# Side-chain changes in an antibody Fv against a bacterial universal stress protein

The starting design was an antibody Fv modelled against a bacterial universal stress protein, with its heavy chain (HC) on a mostly hydrophobic patch and its light chain (LC) on a more acidic surface alongside. Every structure and binding effect here came from computational prediction, not measurement.

Target: MPVAVVHADTPEGHAALTAAAREAAHGDGTTLVLVAVDDDGASGQRELDSVRADVTATLGTDGWELRTAVHDGDPVAALVDLVERSGAERLVVGSRDRNALGKFLLERRLQRLLLEAPVPVLVVKGTDADE

Starting design: VH: QVQLVQSGAEVKKPGASVKVSCKASGYTFTDSIINWMRQAPGQGLEWMGWIIVLFDTTTYADKFQGRVTFTLDTSISTAYMELSRLRSDDTAVYYCARREISSAFEVEYWGQGTLVTVSS VL: DVVMTQSPLSLPVTLGQPASISCRSSQSVQRPSGFDFLHWYLQKPGQSPQLLIYLGSKRASGVPDRFSGSGSGTDFTLKISRVEAEDVGVYYCMQLLQGLMTFGQGTKLEIK

This is the structural model for those sequences.
């Protein structure tokens, strides 16, 4: 069973990668790491190389694949499209825990992703180490 | 078995406010996206907005911006919709509907509706 | 804003016969992957609405297979292959675009 995960180079993003890998391994499936970049030139390629390095450092070299798209100003639409085309049965997304004020931080893009994803979403809370 | 139970019918005068409650059974309330709709007598459904419970984050439909407020009490698994400065054309049945983030679009639960009557 | 237009607004049907309801969106609801953010609801007399079809063509849990959704982009159709008495009510299409919901005007299905 393939499991999709939205990449972010953050503590919560790394928690999401790990959770997705555990979920996928349980079903003898692959982790599909989703990345939407805003251009297909050298800057976009450097971003993808950075993502590969981060995912390799987090998950090792096996058991995952990158799924990438170039977006035209709407990265959420690109990510939703990647999820649908991927055949994944679940999407994993990282989120920070609430701070002392008792509310989670919610980016507009994460908000839309929760509303628009065509498959079940698992929200993984990041570490609480310094928040 | 998931249920949404809404507060009872209300009669209000123009200019007043109304607060409708929507109580979810179970303790998976934080996994909810709750939409609010209304339906005037003999009319169709009208979307008022949503709240993502996990993040206490709201969006209101443009028509209701400035008059409607969604709030939560997670300790009792309850969402609220408050509509202010009521007019006679706010007479409607108000619905809450719940979707679970972990269940995608396949399953959606609706409350039984709350009739709000605004009359002089 | 997106406008959803249903036709017909009133649909008398003979029991056991097929029924078809159209929904037209003023904007395309299709995503780049080809699936559509278009849902269908049934509101039976005296009841809350219930989801029938999501994402253009997928049946919600517990919905009989006599209900089907089709179409893409701006034009969508709900079909009932053989109308039963319990199918009486008002049918709504709804689109979700960028987190915003818009309902059609409704189609009232009655047994003649």
């Amino acid at each position: 069973m393939p499991v999709a995960v939205v990449h972010a180079d953050t503590p919560e993003g790394h928690a999401a990668l790990t959770a997705a890998a555990r979920e996928a391994a349980h079903g003898d499936g692959t982790t599909l790491v989703l990345v939407a970049v805003d251009d297909d030139g050298a800057s976009g390629q450097r971003e993808l190389d950075s993502v590969r390095a981060d995912v390799t450092a987090t998950l090792g070299t096996d058991g995952w694949e990158l799924r990438t798209a170039v977006h035209d100003g709407d990265p959420v639409a690109a990510l939703v499209d990647l999820v649908e085309r991927s055949g994944a049965e679940r999407l994993v997304v990282g989120s920070r825990d609430r701070n002392a004020l008792g509310k989670f931080l919610l980016e507009r893009r994460l908000q839309r992703l929760l509303l628009e994803a065509p498959v079940p979403v698992l929200v993984v809370k990041g570490t609480d180490a310094d928040e | 078995q998931v249920q949404l139970v809404q507060s009872g019918a209300e009669v209000k005068k123009p200019g007043a406010s109304v607060k409708v409650s929507c109580k979810a059974s179970g303790y998976t309330f934080t996994d909810s996206i709750i939409n609010w709709m209304r339906q005037a007598p003999g009319q169709g459904l009208e979307w008022m907005g949503w709240i993502i419970v996990l993040f206490d984050t709201t969006t209101y439909a443009d028509k209701f911006q400035g008059r409607v407020t969604f709030t939560l009490d997670t300790s009792i698994s309850t969402a609220y919709m408050e509509l202010s400065r009521l007019r006679s054309d706010d007479t409607a049945v108000y619905y809450c509907a719940r979707r679970e983030i972990s269940s995608a679009f396949e399953v959606e639960y609706w409350g039984q509706g709350t009739l709000v009557t605004v009359s002089s | 804003d997106v406008v959803m237009t249903q036709s017909p607004l009133s649909l008398p049907v003979t029991l056991g016969q097929p029924a078809s309801i159209s929904c037209r969106s003023s904007q395309s609801v299709q995503r780049p992957s080809g699936f559509d953010f278009l849902h269908w609801y049934l509101q039976k007399p005296g009841q809350s609405p219930q989801l029938l079809i999501y994402l253009g063509s997928k049946r919600a849990s517990g919905v009989p297979d006599r209900f089907s959704g089709s179409g893409s982009g701006t034009d969508f159709t709900l079909k009932i292959s053989r109308v039963e008495a319990e199918d009486v009510g008002v049918y709504y299409c709804m689109q979700l675009l960028q987190g915003l919901m818009t309902f059609g005007q409704g189609t009232k299905l009655e047994i003649k």

Numbering is sequential along each chain. Binder residues carry HC or LC, and unprefixed residues belong to the target.

HC Ile33, Trp50, Ile52 and Phe55 gathered around the target helix bearing Leu110, Gln111, Leu114 and Leu115. CDR-H3 followed the target from Leu114 to the strand at Val121, while CDR-L1 lay against the helix carrying Asp81 and Glu84.

## Step 1: HC F105R

The predicted effect of HC F105R on binding, judged against the start, was a large reduction. The phenylalanine had rested against Glu116 and Pro118, and the variant could not be placed reliably. A possible charge pair with Glu116 was apparently no substitute for the ring.

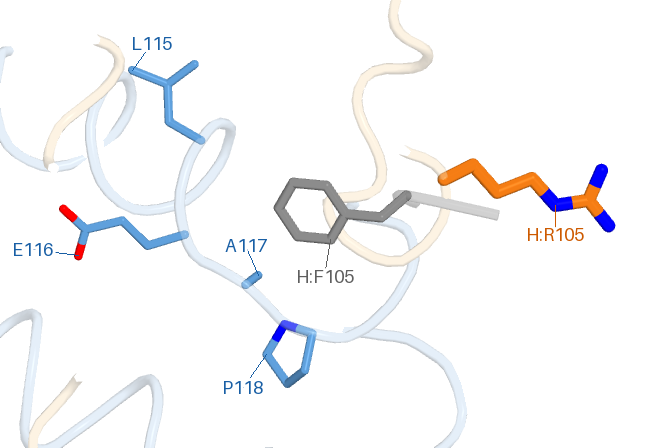
HC F105R near Glu116 and Pro118, with the old side chain gray, the new one orange and target residues blue. The close-ups each come from a single predicted structure, whose polar contacts are dashed; a bond that most other predictions lack is treated as absent in the text.

## Step 2: LC S33N

Between the start and LC S33N, the better predicted binder was the start. Serine had hydrogen-bonded to Asp81 and touched Arg85. The variant's pose was uncertain, but a small hydroxyl may suit that carboxylate better than a longer amide.

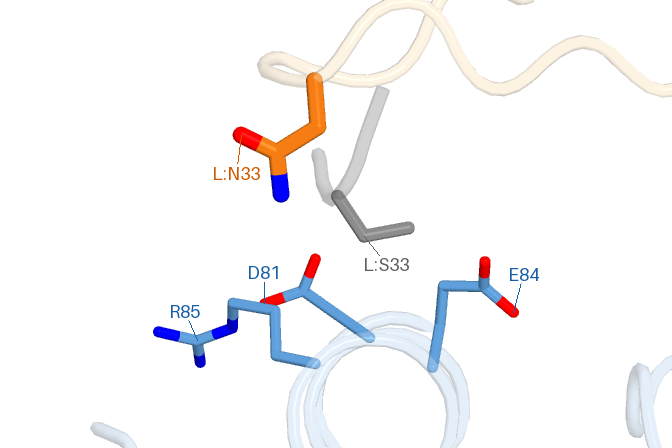
LC S33N overlaid on the earlier pose, beside Asp81, Glu84 and Arg85.

## Step 3: HC S103W

The HC S103W variant was predicted to bind much less strongly. Serine had only grazed Pro120, and tryptophan gave no dependable pose, perhaps because the loop had no room for an indole.

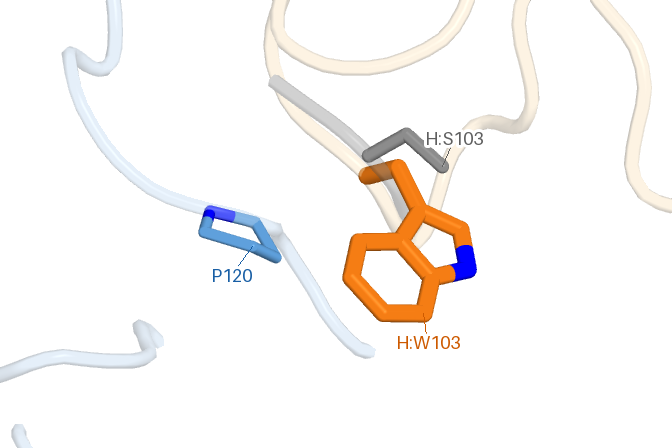
HC S103W beside Pro120.

## Step 4: LC G34S

Carrying LC G34S, the binder formed a stronger modelled interaction than the start, and the change was kept. Neither residue made steady target contact, so contacts did not explain the gain. Replacing glycine may have restrained CDR-L1.

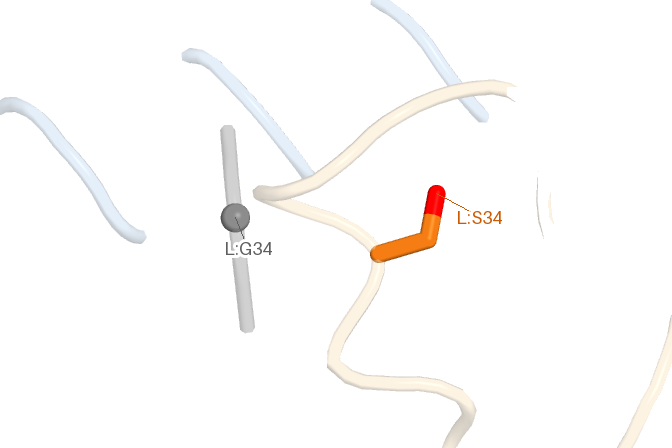
LC G34S, with the old binder overlaid on the new pose and no target residue close enough to draw.

## Step 5: LC R31S and S33T

With LC R31S and S33T added, predicted binding strength shrank sharply. Both original residues had contacted Asp81, the serine through a hydrogen bond, and the variant had no trustworthy pose. Lost positive charge or threonine's extra methyl could have been responsible.

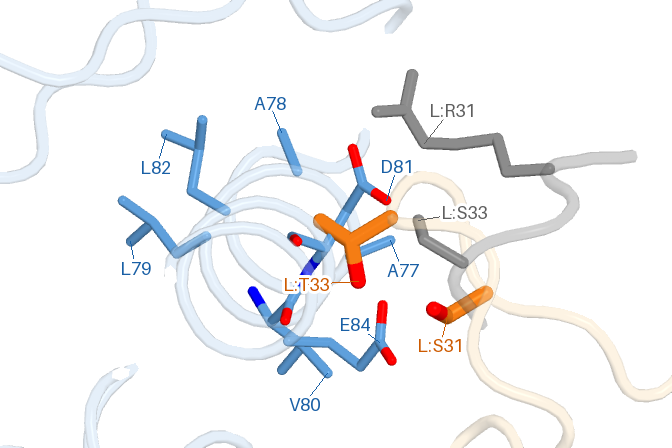
LC R31S and S33T overlaid on the earlier pose, near Ala77, Val80, Asp81 and Glu84.

## Step 6: HC A104Y

Judged against the best design so far, HC A104Y brought a large reduction in computed binding. Alanine had nestled against Val119 and Pro120. Tyrosine left the docking unresolved, suggesting that a methyl fitted where a large side chain did not.

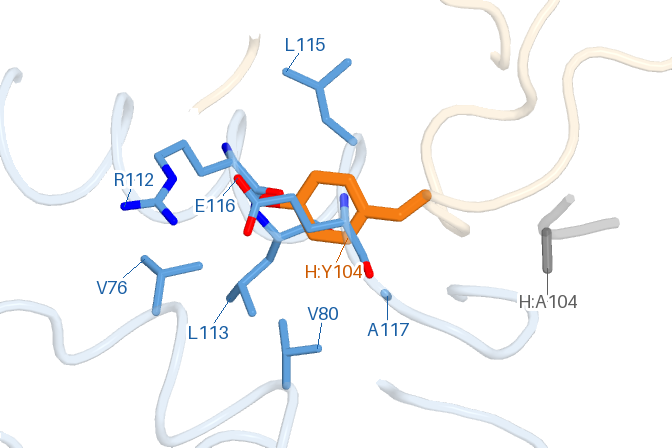
HC A104Y overlaid on the earlier pose, with Val80, Arg112, Leu115 and Glu116 among the residues drawn.

## Step 7: LC R31N

Of the best design so far and the LC R31N variant, the former was by far the better predicted binder. Arginine had lain against Asp81, whereas the variant found no reliable placement. As in step 5, a short neutral residue may have lacked the reach and charge for this acidic surface.

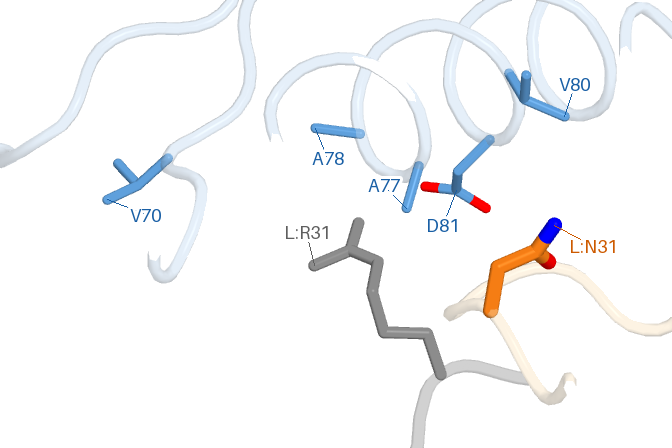
LC R31N near Ala77, Val80 and Asp81.

## Step 8: LC P32T

The LC P32T variant was expected to bind more strongly, and the change joined LC G34S. Proline had made no steady contact in the best design so far, while threonine brushed Val80, Asp81 and Glu84. LC Gln30 gained a hydrogen bond to Glu116, although some packing against Gln111 and Asp81 was lost elsewhere. Removing proline's backbone constraint may have let the loop settle differently.

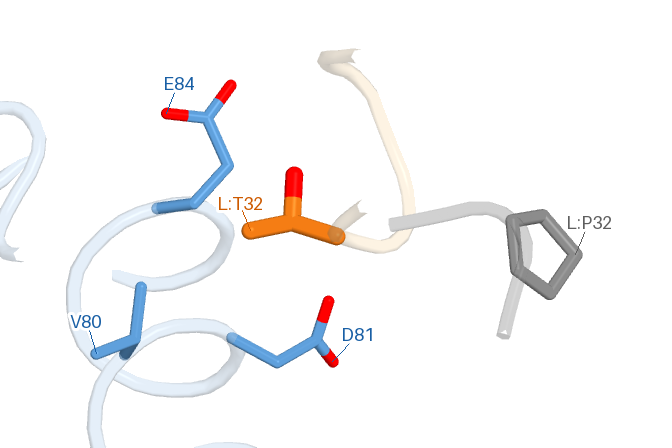
LC P32T beside Val80, Asp81 and Glu84, with the old binder overlaid on the new pose.

## Step 9: LC F35M

With LC F35M, the modelled interaction was much weaker than that of the best design so far. Phenylalanine had spanned Glu84 and Pro118; methionine kept Glu84 but traded Pro118 for Val80. LC Arg31 gained a salt bridge to Asp74, while contacts with Leu110 and Glu116 were lost. The flat ring probably bridged the target's helix and loop better.

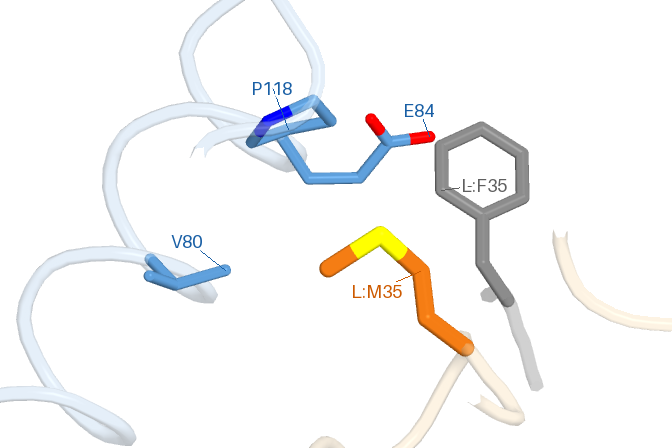
LC F35M among Val80, Glu84 and Pro118.

## Step 10: LC Q98H

For LC Q98H, computed binding strength fell steeply. This CDR-L3 glutamine had hydrogen-bonded to Arg108 and leaned on Arg112. Histidine only skimmed Glu116, and the pose shifted, costing contacts in both chains. The ring presumably could not reproduce the flexible amide's geometry.

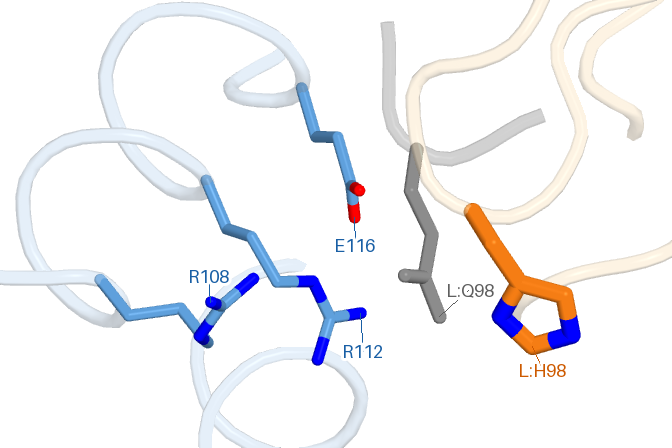
LC Q98H with Arg108, Arg112 and Glu116.

## Step 11: HC A104L and LC F37Y

The joint effect of HC A104L and LC F37Y was a large reduction in predicted binding. Leucine still met Val119 and Pro120, and tyrosine stayed on Glu116 while adding a hydrogen bond to its backbone. The contacts did not explain the loss, and neither change was tested alone.

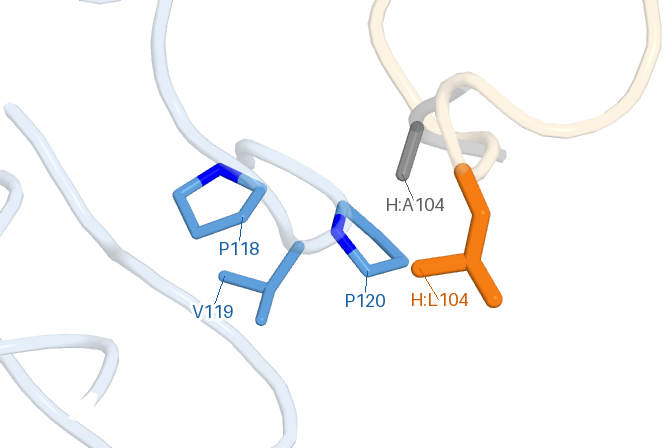
HC A104L beside Pro118, Val119 and Pro120.

## Step 12: HC F55N

Set against HC F55N, the best design so far remained much the better predicted binder. This CDR-H2 phenylalanine had covered Ser95, Leu106, Leu110 and Leu114, whereas asparagine reached only the target's Phe104 and Leu106. A small polar amide seemed a poor cover for the leucine patch.

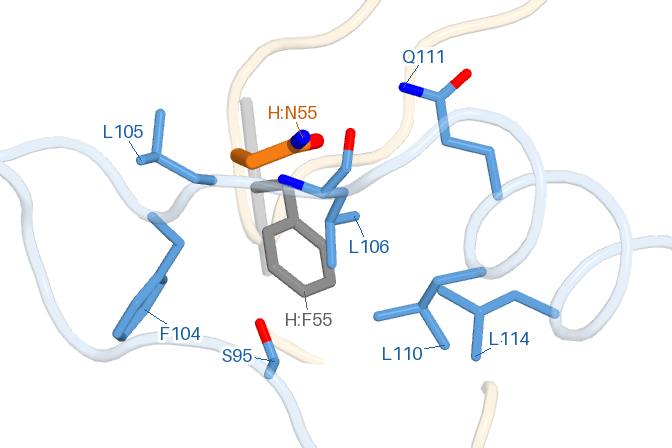
HC F55N with Ser95, Phe104, Leu106, Leu110 and Leu114.

## Step 13: HC I33F

The HC I33F variant was modelled as binding far less strongly. This CDR-H1 isoleucine had sat against Leu115, and phenylalanine yielded no convincing pose. Both are hydrophobic, so size or shape was the likely problem.

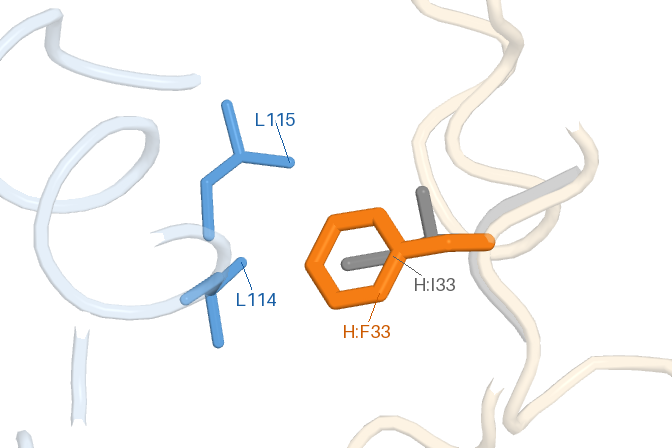
HC I33F beside Leu114 and Leu115.

## Step 14: HC T57L and I101Y

Carrying HC T57L and I101Y, the binder made a stronger predicted interaction than the best design so far, and both changes were kept. HC position 57 switched its contact from Leu106 to Gln111. HC Tyr101 retained isoleucine's contacts with Leu114 and Val121, including the backbone hydrogen bond to Val121, and also reached Val123. HC Phe105 picked up Ala117, while CDR-H2 lost contacts with Leu114 and Ser95. Wider coverage of the strand may have helped, but neither change could be credited alone.

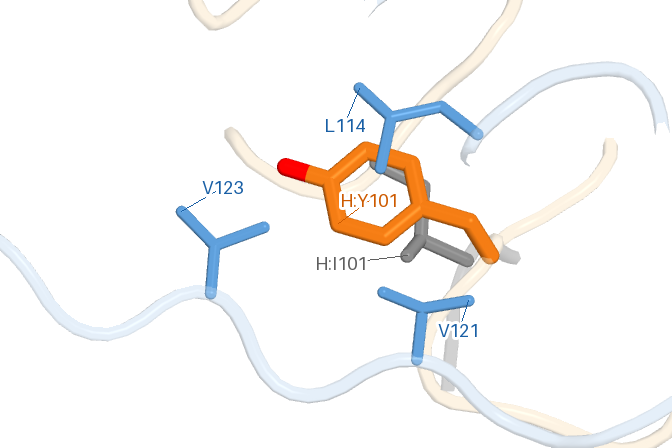
HC I101Y against Leu114, Val121 and Val123.

## Step 15: HC Y101L and LC F37K

With HC Y101L and LC F37K, expected binding strength dropped greatly. Leucine kept Leu114 and the backbone hydrogen bond but stopped packing against Val121 and Val123. Lysine stayed on Glu116 and bonded to its backbone, while LC Gln30 lost its own bond to that residue. Removing either aromatic ring could have caused the drop.

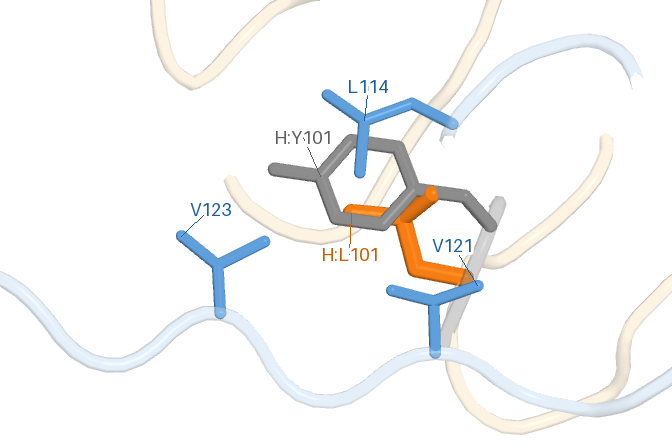
HC Y101L against Leu114, Val121 and Val123.

## Step 16: HC L57Q

The predicted effect of HC L57Q was roughly neutral, so leucine stayed. Glutamine touched Leu106 in place of Gln111. This tolerance hinted, without proving it, that tyrosine had mattered more in step 14.

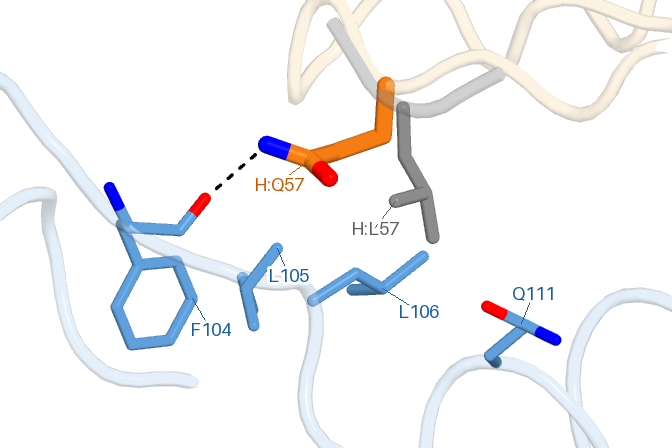
HC L57Q near Phe104, Leu105, Leu106 and Gln111.

## The resulting design

The best design overall came from step 14. It carried LC G34S and P32T with HC T57L and I101Y, and was predicted to bind far better than the start.

Final design: VH: QVQLVQSGAEVKKPGASVKVSCKASGYTFTDSIINWMRQAPGQGLEWMGWIIVLFDLTTYADKFQGRVTFTLDTSISTAYMELSRLRSDDTAVYYCARREYSSAFEVEYWGQGTLVTVSS VL: DVVMTQSPLSLPVTLGQPASISCRSSQSVQRTSSFDFLHWYLQKPGQSPQLLIYLGSKRASGVPDRFSGSGSGTDFTLKISRVEAEDVGVYYCMQLLQGLMTFGQGTKLEIK

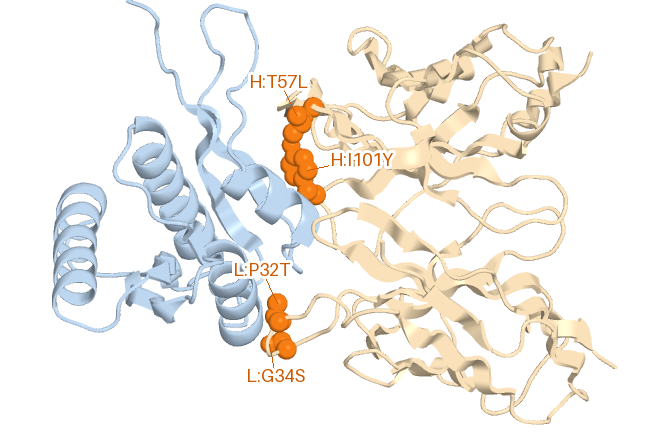
The whole complex, with the target pale blue, the binder pale orange and side chains differing from the start as orange spheres.

## What this target wants from a binder

The predictions favored fitted hydrophobic cover over Leu110, Leu114, Leu115, Val121 and Val123, supplied by a branched HC Ile33 and aromatic HC Phe55 and Tyr101, the last also pairing with the target's backbone. Around Pro118, they favored the rings of HC Phe105 and LC Phe35.

Along the Asp81 and Glu84 helix, they preferred LC Arg31 followed by small hydroxyl residues, LC Thr32, Ser33 and Ser34. Both serines hydrogen-bonded to Asp81 in the final model, where LC Lys58 formed a salt bridge with Glu84. The amides of LC Gln30 and Gln98 served Glu116 and Arg108.

The predictions disfavored bulky rings at HC 33, 103 and 104, short neutral residues at LC 31, and replacing interface aromatics with nonaromatic side chains. An added hydrogen bond or salt bridge did not guarantee better predicted binding.